Interviewer: The target is a response regulator receiver protein from Terriglobia.

Target sequence: MLEKSDAGKTLILLVEDNPADVGLFRLALKDAELDCDLTVLEDGAAALSLIRHSDTGAGARIPDLAVLDLNLPKNGGLEVLEAIRANSAFANMRVAILSSSSSPRERARIEEFGVDRFITKPLDLDGFLGIGSVLKDLLREGSGQSASAL

Starting minibinder sequence: SEEIIKDLEEIIEDLEEIKEDLERKIKEAEKVEDFKERRRLLIKYYAALRSTIHSIKRIERMIEELRQ

Designer: Every structure and effect on binding here comes from computation, not experiment.

Interviewer: What happens with I4M and I53T in the binder?

Designer: Computed binding goes down sharply. I53, on helix 2, lies against the target's N18 and P19, while the smaller, polar threonine keeps only N18. Position 4, on helix 1, has no lasting target contact either way. Losing the proline contact may be the cause, but the replacements aren't separated. The starting design remains the baseline.

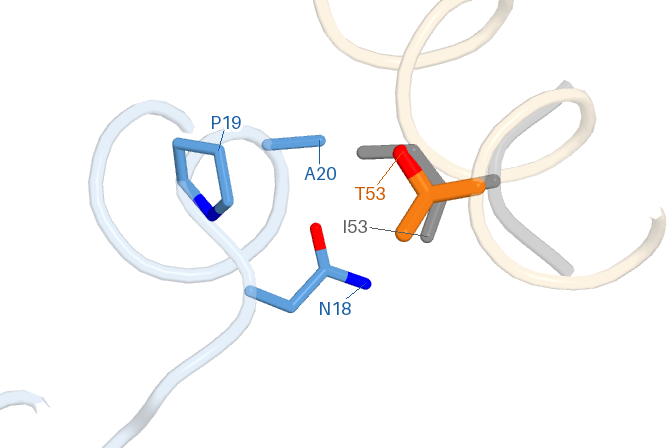
I53T is shown with the old side chain in gray, the new one in orange and target residues N18, P19 and A20 in blue. Only one of the repeated predictions is pictured each time, with dashes for its possible hydrogen bonds; the text goes by what most predictions agree on, which may be fewer bonds.

Interviewer: What about E23L with K57R?

Designer: Predicted binding is stronger, and this becomes the baseline. Arginine keeps the salt bridge that lysine makes with the target's D17. Neither residue at position 23, on helix 1, steadily touches the target in this comparison. The contacts don't explain the gain or show which replacement supplies it.

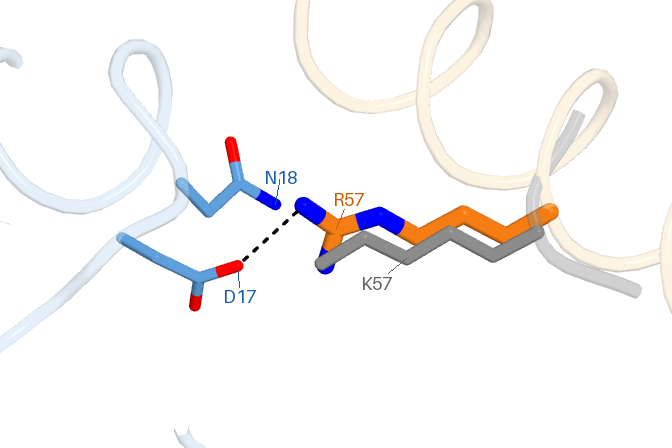
K57R is shown with target residues D17 and N18.

Interviewer: And E13K?

Designer: Computed binding is essentially unchanged, so the baseline stays. This helix 1 position is off the interface with either side chain, which probably explains why reversing its charge matters so little.

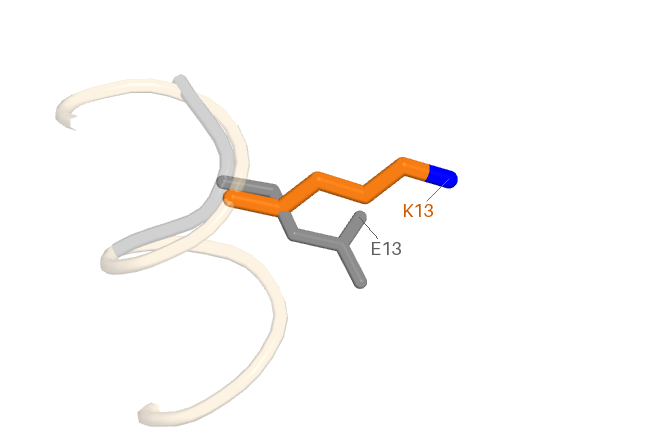
E13K is shown, with no target residue near enough to draw.

Interviewer: How does R39L fare?

Designer: It is strongly disfavored by the calculation and is dropped. R39, on helix 2, forms a salt bridge with the target's D31. Leucine cannot pair with that charge and only grazes the target's L27. The binder's Y46 also loses contact with the target's A20, so the bridge may help seat the helix.

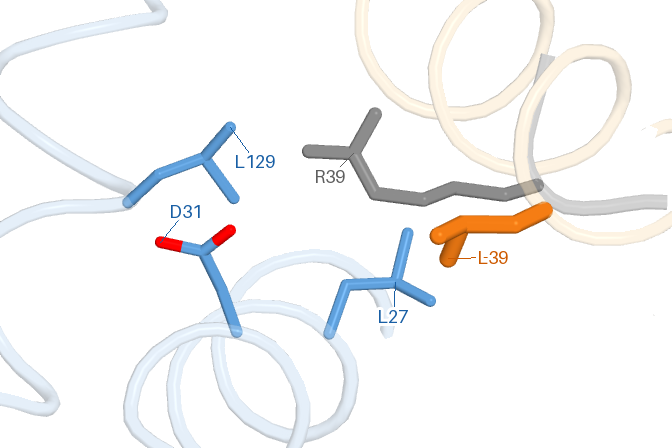
R39L is shown with target residues L27, D31 and L129.

Interviewer: What do I53Y and R57E do together?

Designer: The design is predicted to bind far worse, and neither is kept. Tyrosine still reaches the target's N18 and P19, though its ring may fit less well than isoleucine. Glutamate gives up the salt bridge with the target's D17, which has the same charge. Either replacement could be responsible.

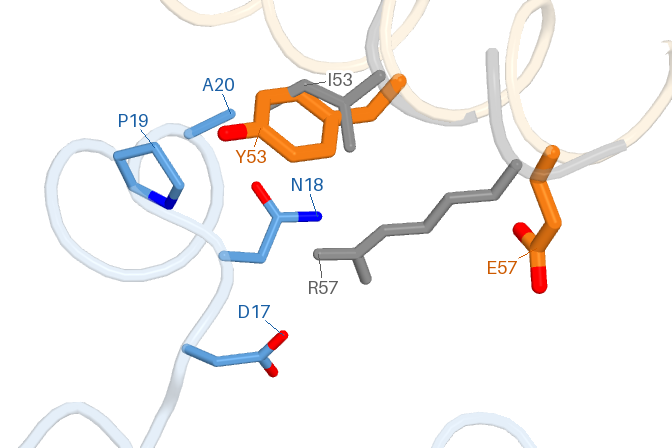
I53Y and R57E are shown with target residues D17, N18, P19 and A20.

Interviewer: Suppose I53T is paired with R39E.

Designer: Predicted binding is much weaker, so the baseline holds. E39 trades the bridge to the target's D31 for contact and a salt bridge with its K30. T53 again misses the target's P19, while the binder's R50 gains contact with the target's L24. The new contacts apparently don't make up for the lost ones.

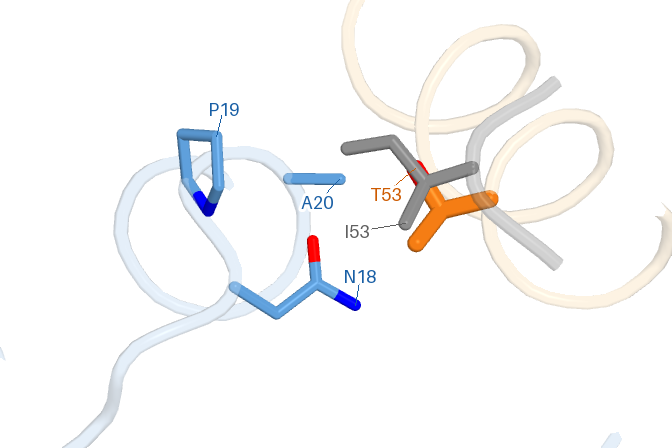
I53T is shown with target residues N18, P19 and A20.

Interviewer: What does A47M do?

Designer: Computed binding goes up, and M47 joins the baseline. Alanine, on helix 2, touches only the target's L125, whereas methionine reaches its L24 too. A long, flexible, nonpolar side chain plausibly covers this leucine patch better, even though the binder's L42 loses contact with the target's L27.

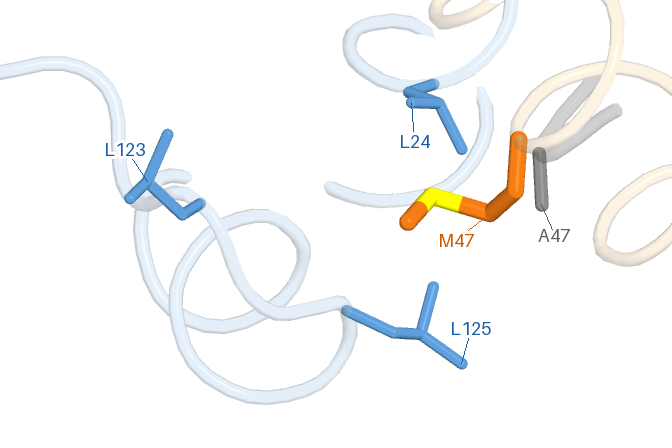
A47M is shown with target residues L24, L123 and L125.

Interviewer: And R57D?

Designer: Predicted binding stays about level, and the baseline keeps arginine. Aspartate loses the salt bridge to the target's D17 and finds no other partner, so that bridge seems dispensable here. In hindsight, this points to I53Y as the likelier problem in the design with R57E, without proving it.

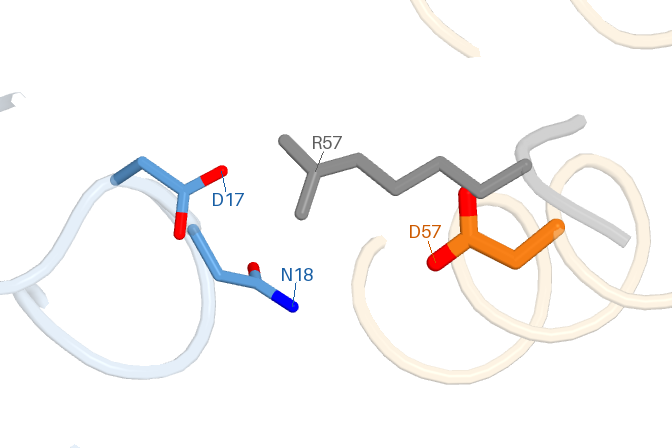
R57D is shown with target residues D17 and N18.

Interviewer: What comes of R50Y with R57N?

Designer: The pair is computed to be highly unfavorable and is discarded. The binder can't be placed reliably, so its new contacts are unknown. In the baseline, R50 rests against the target's A20 and F128, forms a salt bridge with its D21 and hydrogen-bonds to its P122 backbone. Tyrosine lacks the charge for that role. Since position 57 tolerates losing its bridge, I suspect R50Y.

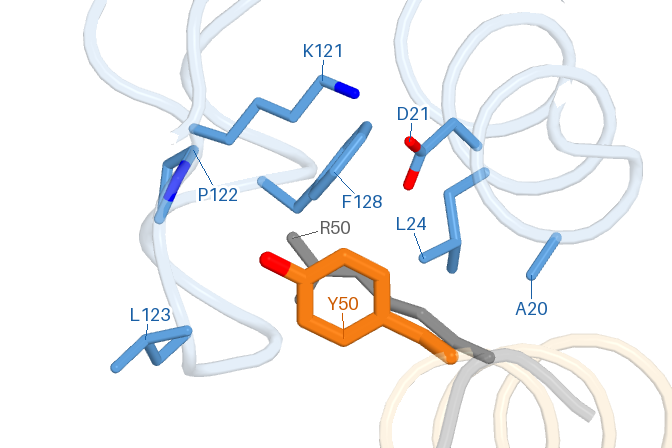
R50Y is shown with target residues A20, D21, L24, K121, P122, L123 and F128.

Interviewer: How about L49F and R57K?

Designer: Computed binding drops steeply, and the baseline stands. Again, no trustworthy arrangement emerges. The baseline's L49 sits against the target's P19 and A20, where a rigid aromatic ring may not fit. Lysine at 57 already bridges to the target's D17 in the starting design, making it the less likely cause.

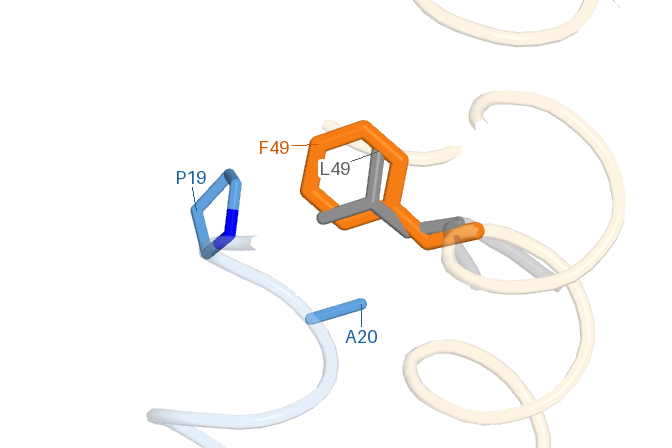
L49F is shown with target residues P19 and A20.

Interviewer: What about M47G with L49A?

Designer: This design is predicted to bind much worse and is set aside. G47 loses the target's L24 and only brushes its L125; A49 loses the target's P19 and hardly reaches its A20. The binder's I43 gains the target's L129, but R50 loses the target's A20. Lost nonpolar packing is a likely reason, and glycine may also destabilize the helix.

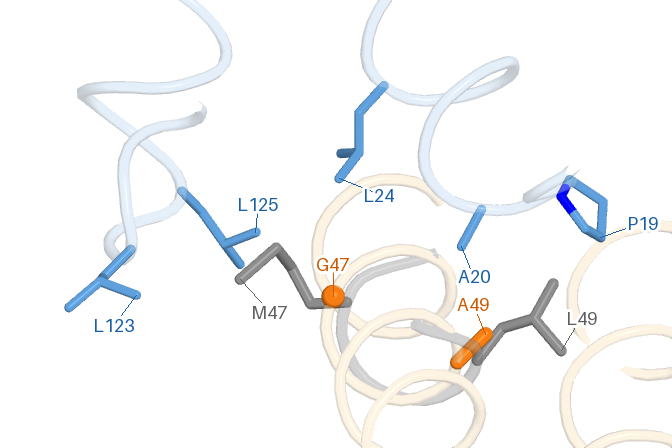
M47G and L49A are shown with target residues P19, A20, L24, L123 and L125.

Interviewer: And R39N with Y46D?

Designer: Computed binding hardly moves, so the baseline is retained. The bridge from R39 to the target's D31 disappears, as do Y46's contacts with the target's G23, L24 and L27, and neither new residue engages the target. However, the binder is modelled in a different position, so this doesn't show that those contacts are expendable in the baseline's arrangement.

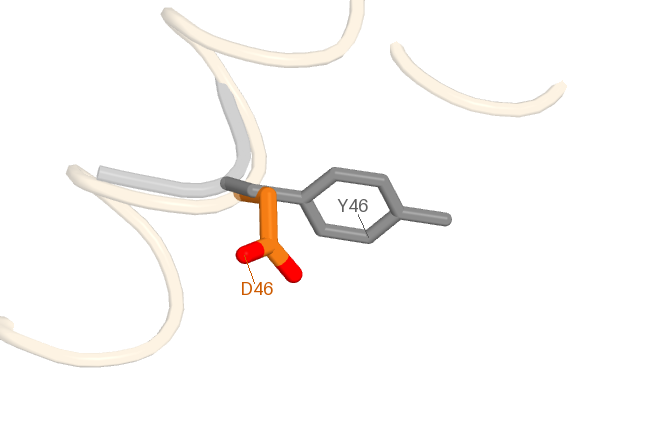
Y46D is shown with the old binder laid onto the new pose and no target residue near enough to draw.

Interviewer: What happens with R50L and H54D?

Designer: They are heavily disfavored by the calculation, and neither carries forward. Leucine keeps contact with the target's A20 but loses its F128, the bridge to its D21 and the hydrogen bond to its P122 backbone. Aspartate loses H54's hydrogen bond to the target's N18. R50 again looks important, though H54D may share the blame.

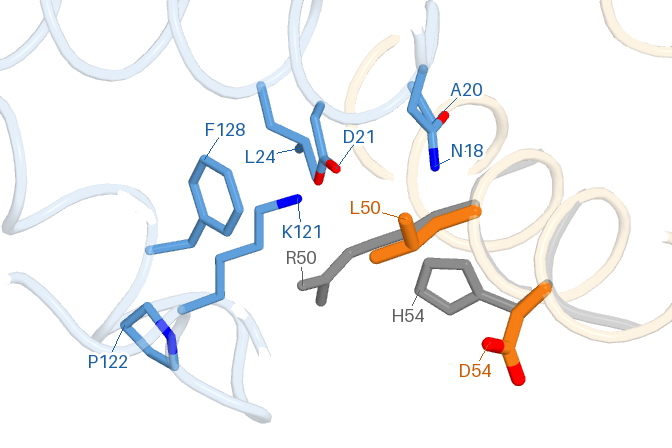
R50L and H54D are shown with target residues N18, A20, D21, L24, K121, P122 and F128.

Interviewer: How does I53M do?

Designer: Predicted binding is weaker, so isoleucine stays. Both residues touch the target's N18 and P19, leaving the decline unexplained by contacts. Isoleucine's compact, branched shape may simply fit better.

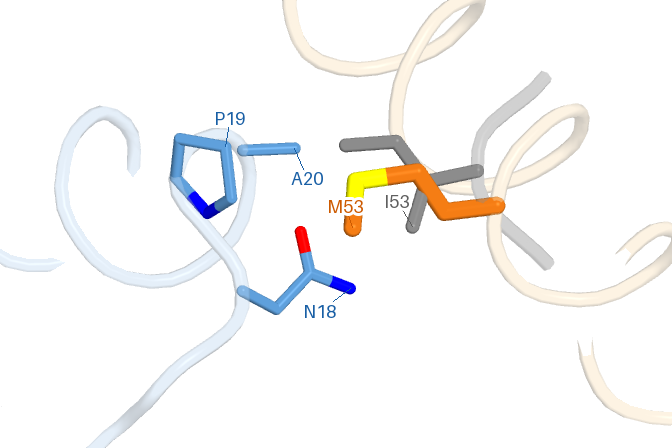
I53M is shown with target residues N18, P19 and A20.

Interviewer: What about R39S with L49V?

Designer: Computed binding falls a long way, and both are dropped. The binder's placement is too uncertain to read contacts from. Serine cannot reproduce R39's bridge to the target's D31, and valine has less reach than leucine toward the target's P19 and A20. Either could contribute.

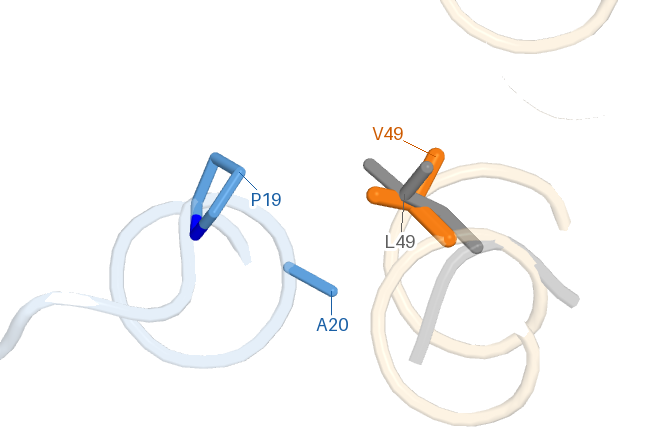
L49V is shown with target residues P19 and A20, with the variant laid onto the earlier design's pose.

Interviewer: And I43N with M47S?

Designer: The combination is computed to be unfavorable, leaving the baseline in place. Both original residues touch the target's L125, and M47 also touches its L24. Their polar replacements make no lasting contact, and the binder sits differently. That is consistent with this patch preferring nonpolar partners.

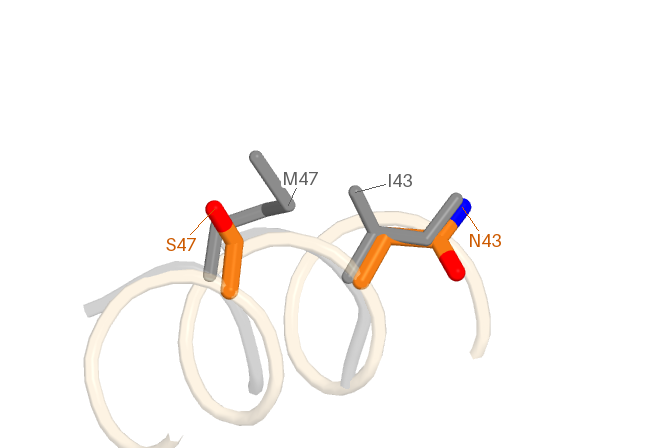
M47S and I43N are shown with the old binder laid onto the new pose and no target residue near enough to draw.

Interviewer: What do I53L and H54L give?

Designer: The design is predicted to bind worse and isn't kept. L53 holds the target's P19 but loses its N18, and L54 merely skims that asparagine where histidine forms a hydrogen bond. Both loosen contact with the same residue, which may explain the decline.

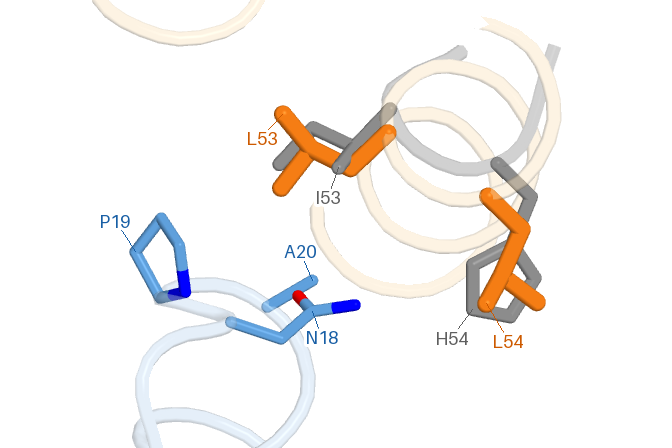
I53L and H54L are shown with target residues N18, P19 and A20.

Interviewer: How about Y46L with I59R?

Designer: Predicted binding is stronger, making this the baseline. Y46 touches the target's G23, L24 and L27; leucine keeps G23 and L24 but exchanges L27 for A20. It may nestle more closely against the target's small alanine and glycine. Position 59 stays off the interface, but an indirect contribution from arginine can't be excluded.

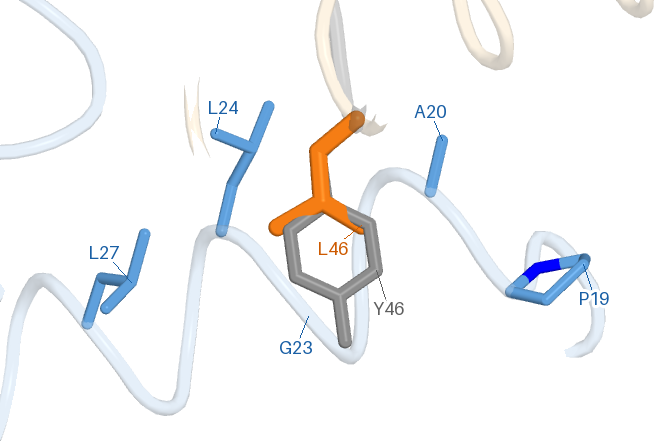
Y46L is shown with target residues P19, A20, G23, L24 and L27.

Interviewer: Which design is best overall?

Designer: That one, carrying E23L, Y46L, A47M, K57R and I59R. It is predicted to bind far better than the start, with a confidently modelled interface. In it, the binder's L23 touches the target's P19, L42 again meets the target's L27, and R50 also hydrogen-bonds to the target's L123 backbone.

Final sequence: SEEIIKDLEEIIEDLEEIKEDLLRKIKEAEKVEDFKERRRLLIKYLMALRSTIHSIRRRERMIEELRQ

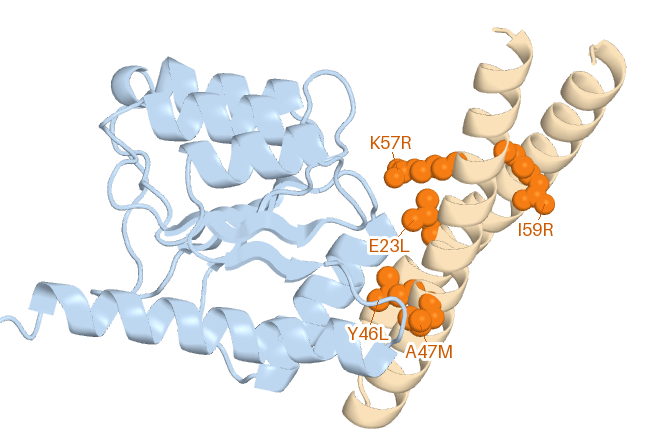
The final complex is shown with the target in pale blue, the binder in pale orange and side chains that differ from the start as orange spheres.

Interviewer: So what does this target want from a binder?

Designer: The predictions favor a helix with a nonpolar face and well-placed arginines. Binder R39 pairs with the target's D31, and R50 with its D21 and nearby backbone. R57 reaches the target's D17 but appears optional.

On the nonpolar face, they favor binder I43 and M47 against the target's L125, with methionine extending to its L24, and L42 against its L27. Binder L46 covers the target's A20, G23 and L24, L49 meets its P19 and A20, and I53 meets its N18 and P19.

They argue against giving up R39 or R50 in this arrangement, putting tiny or polar residues against the leucine patch, resizing L49, or replacing I53 or H54. Only R39L, A47M and I53M isolate these preferences; the rest are inferred from paired replacements and modelled contacts.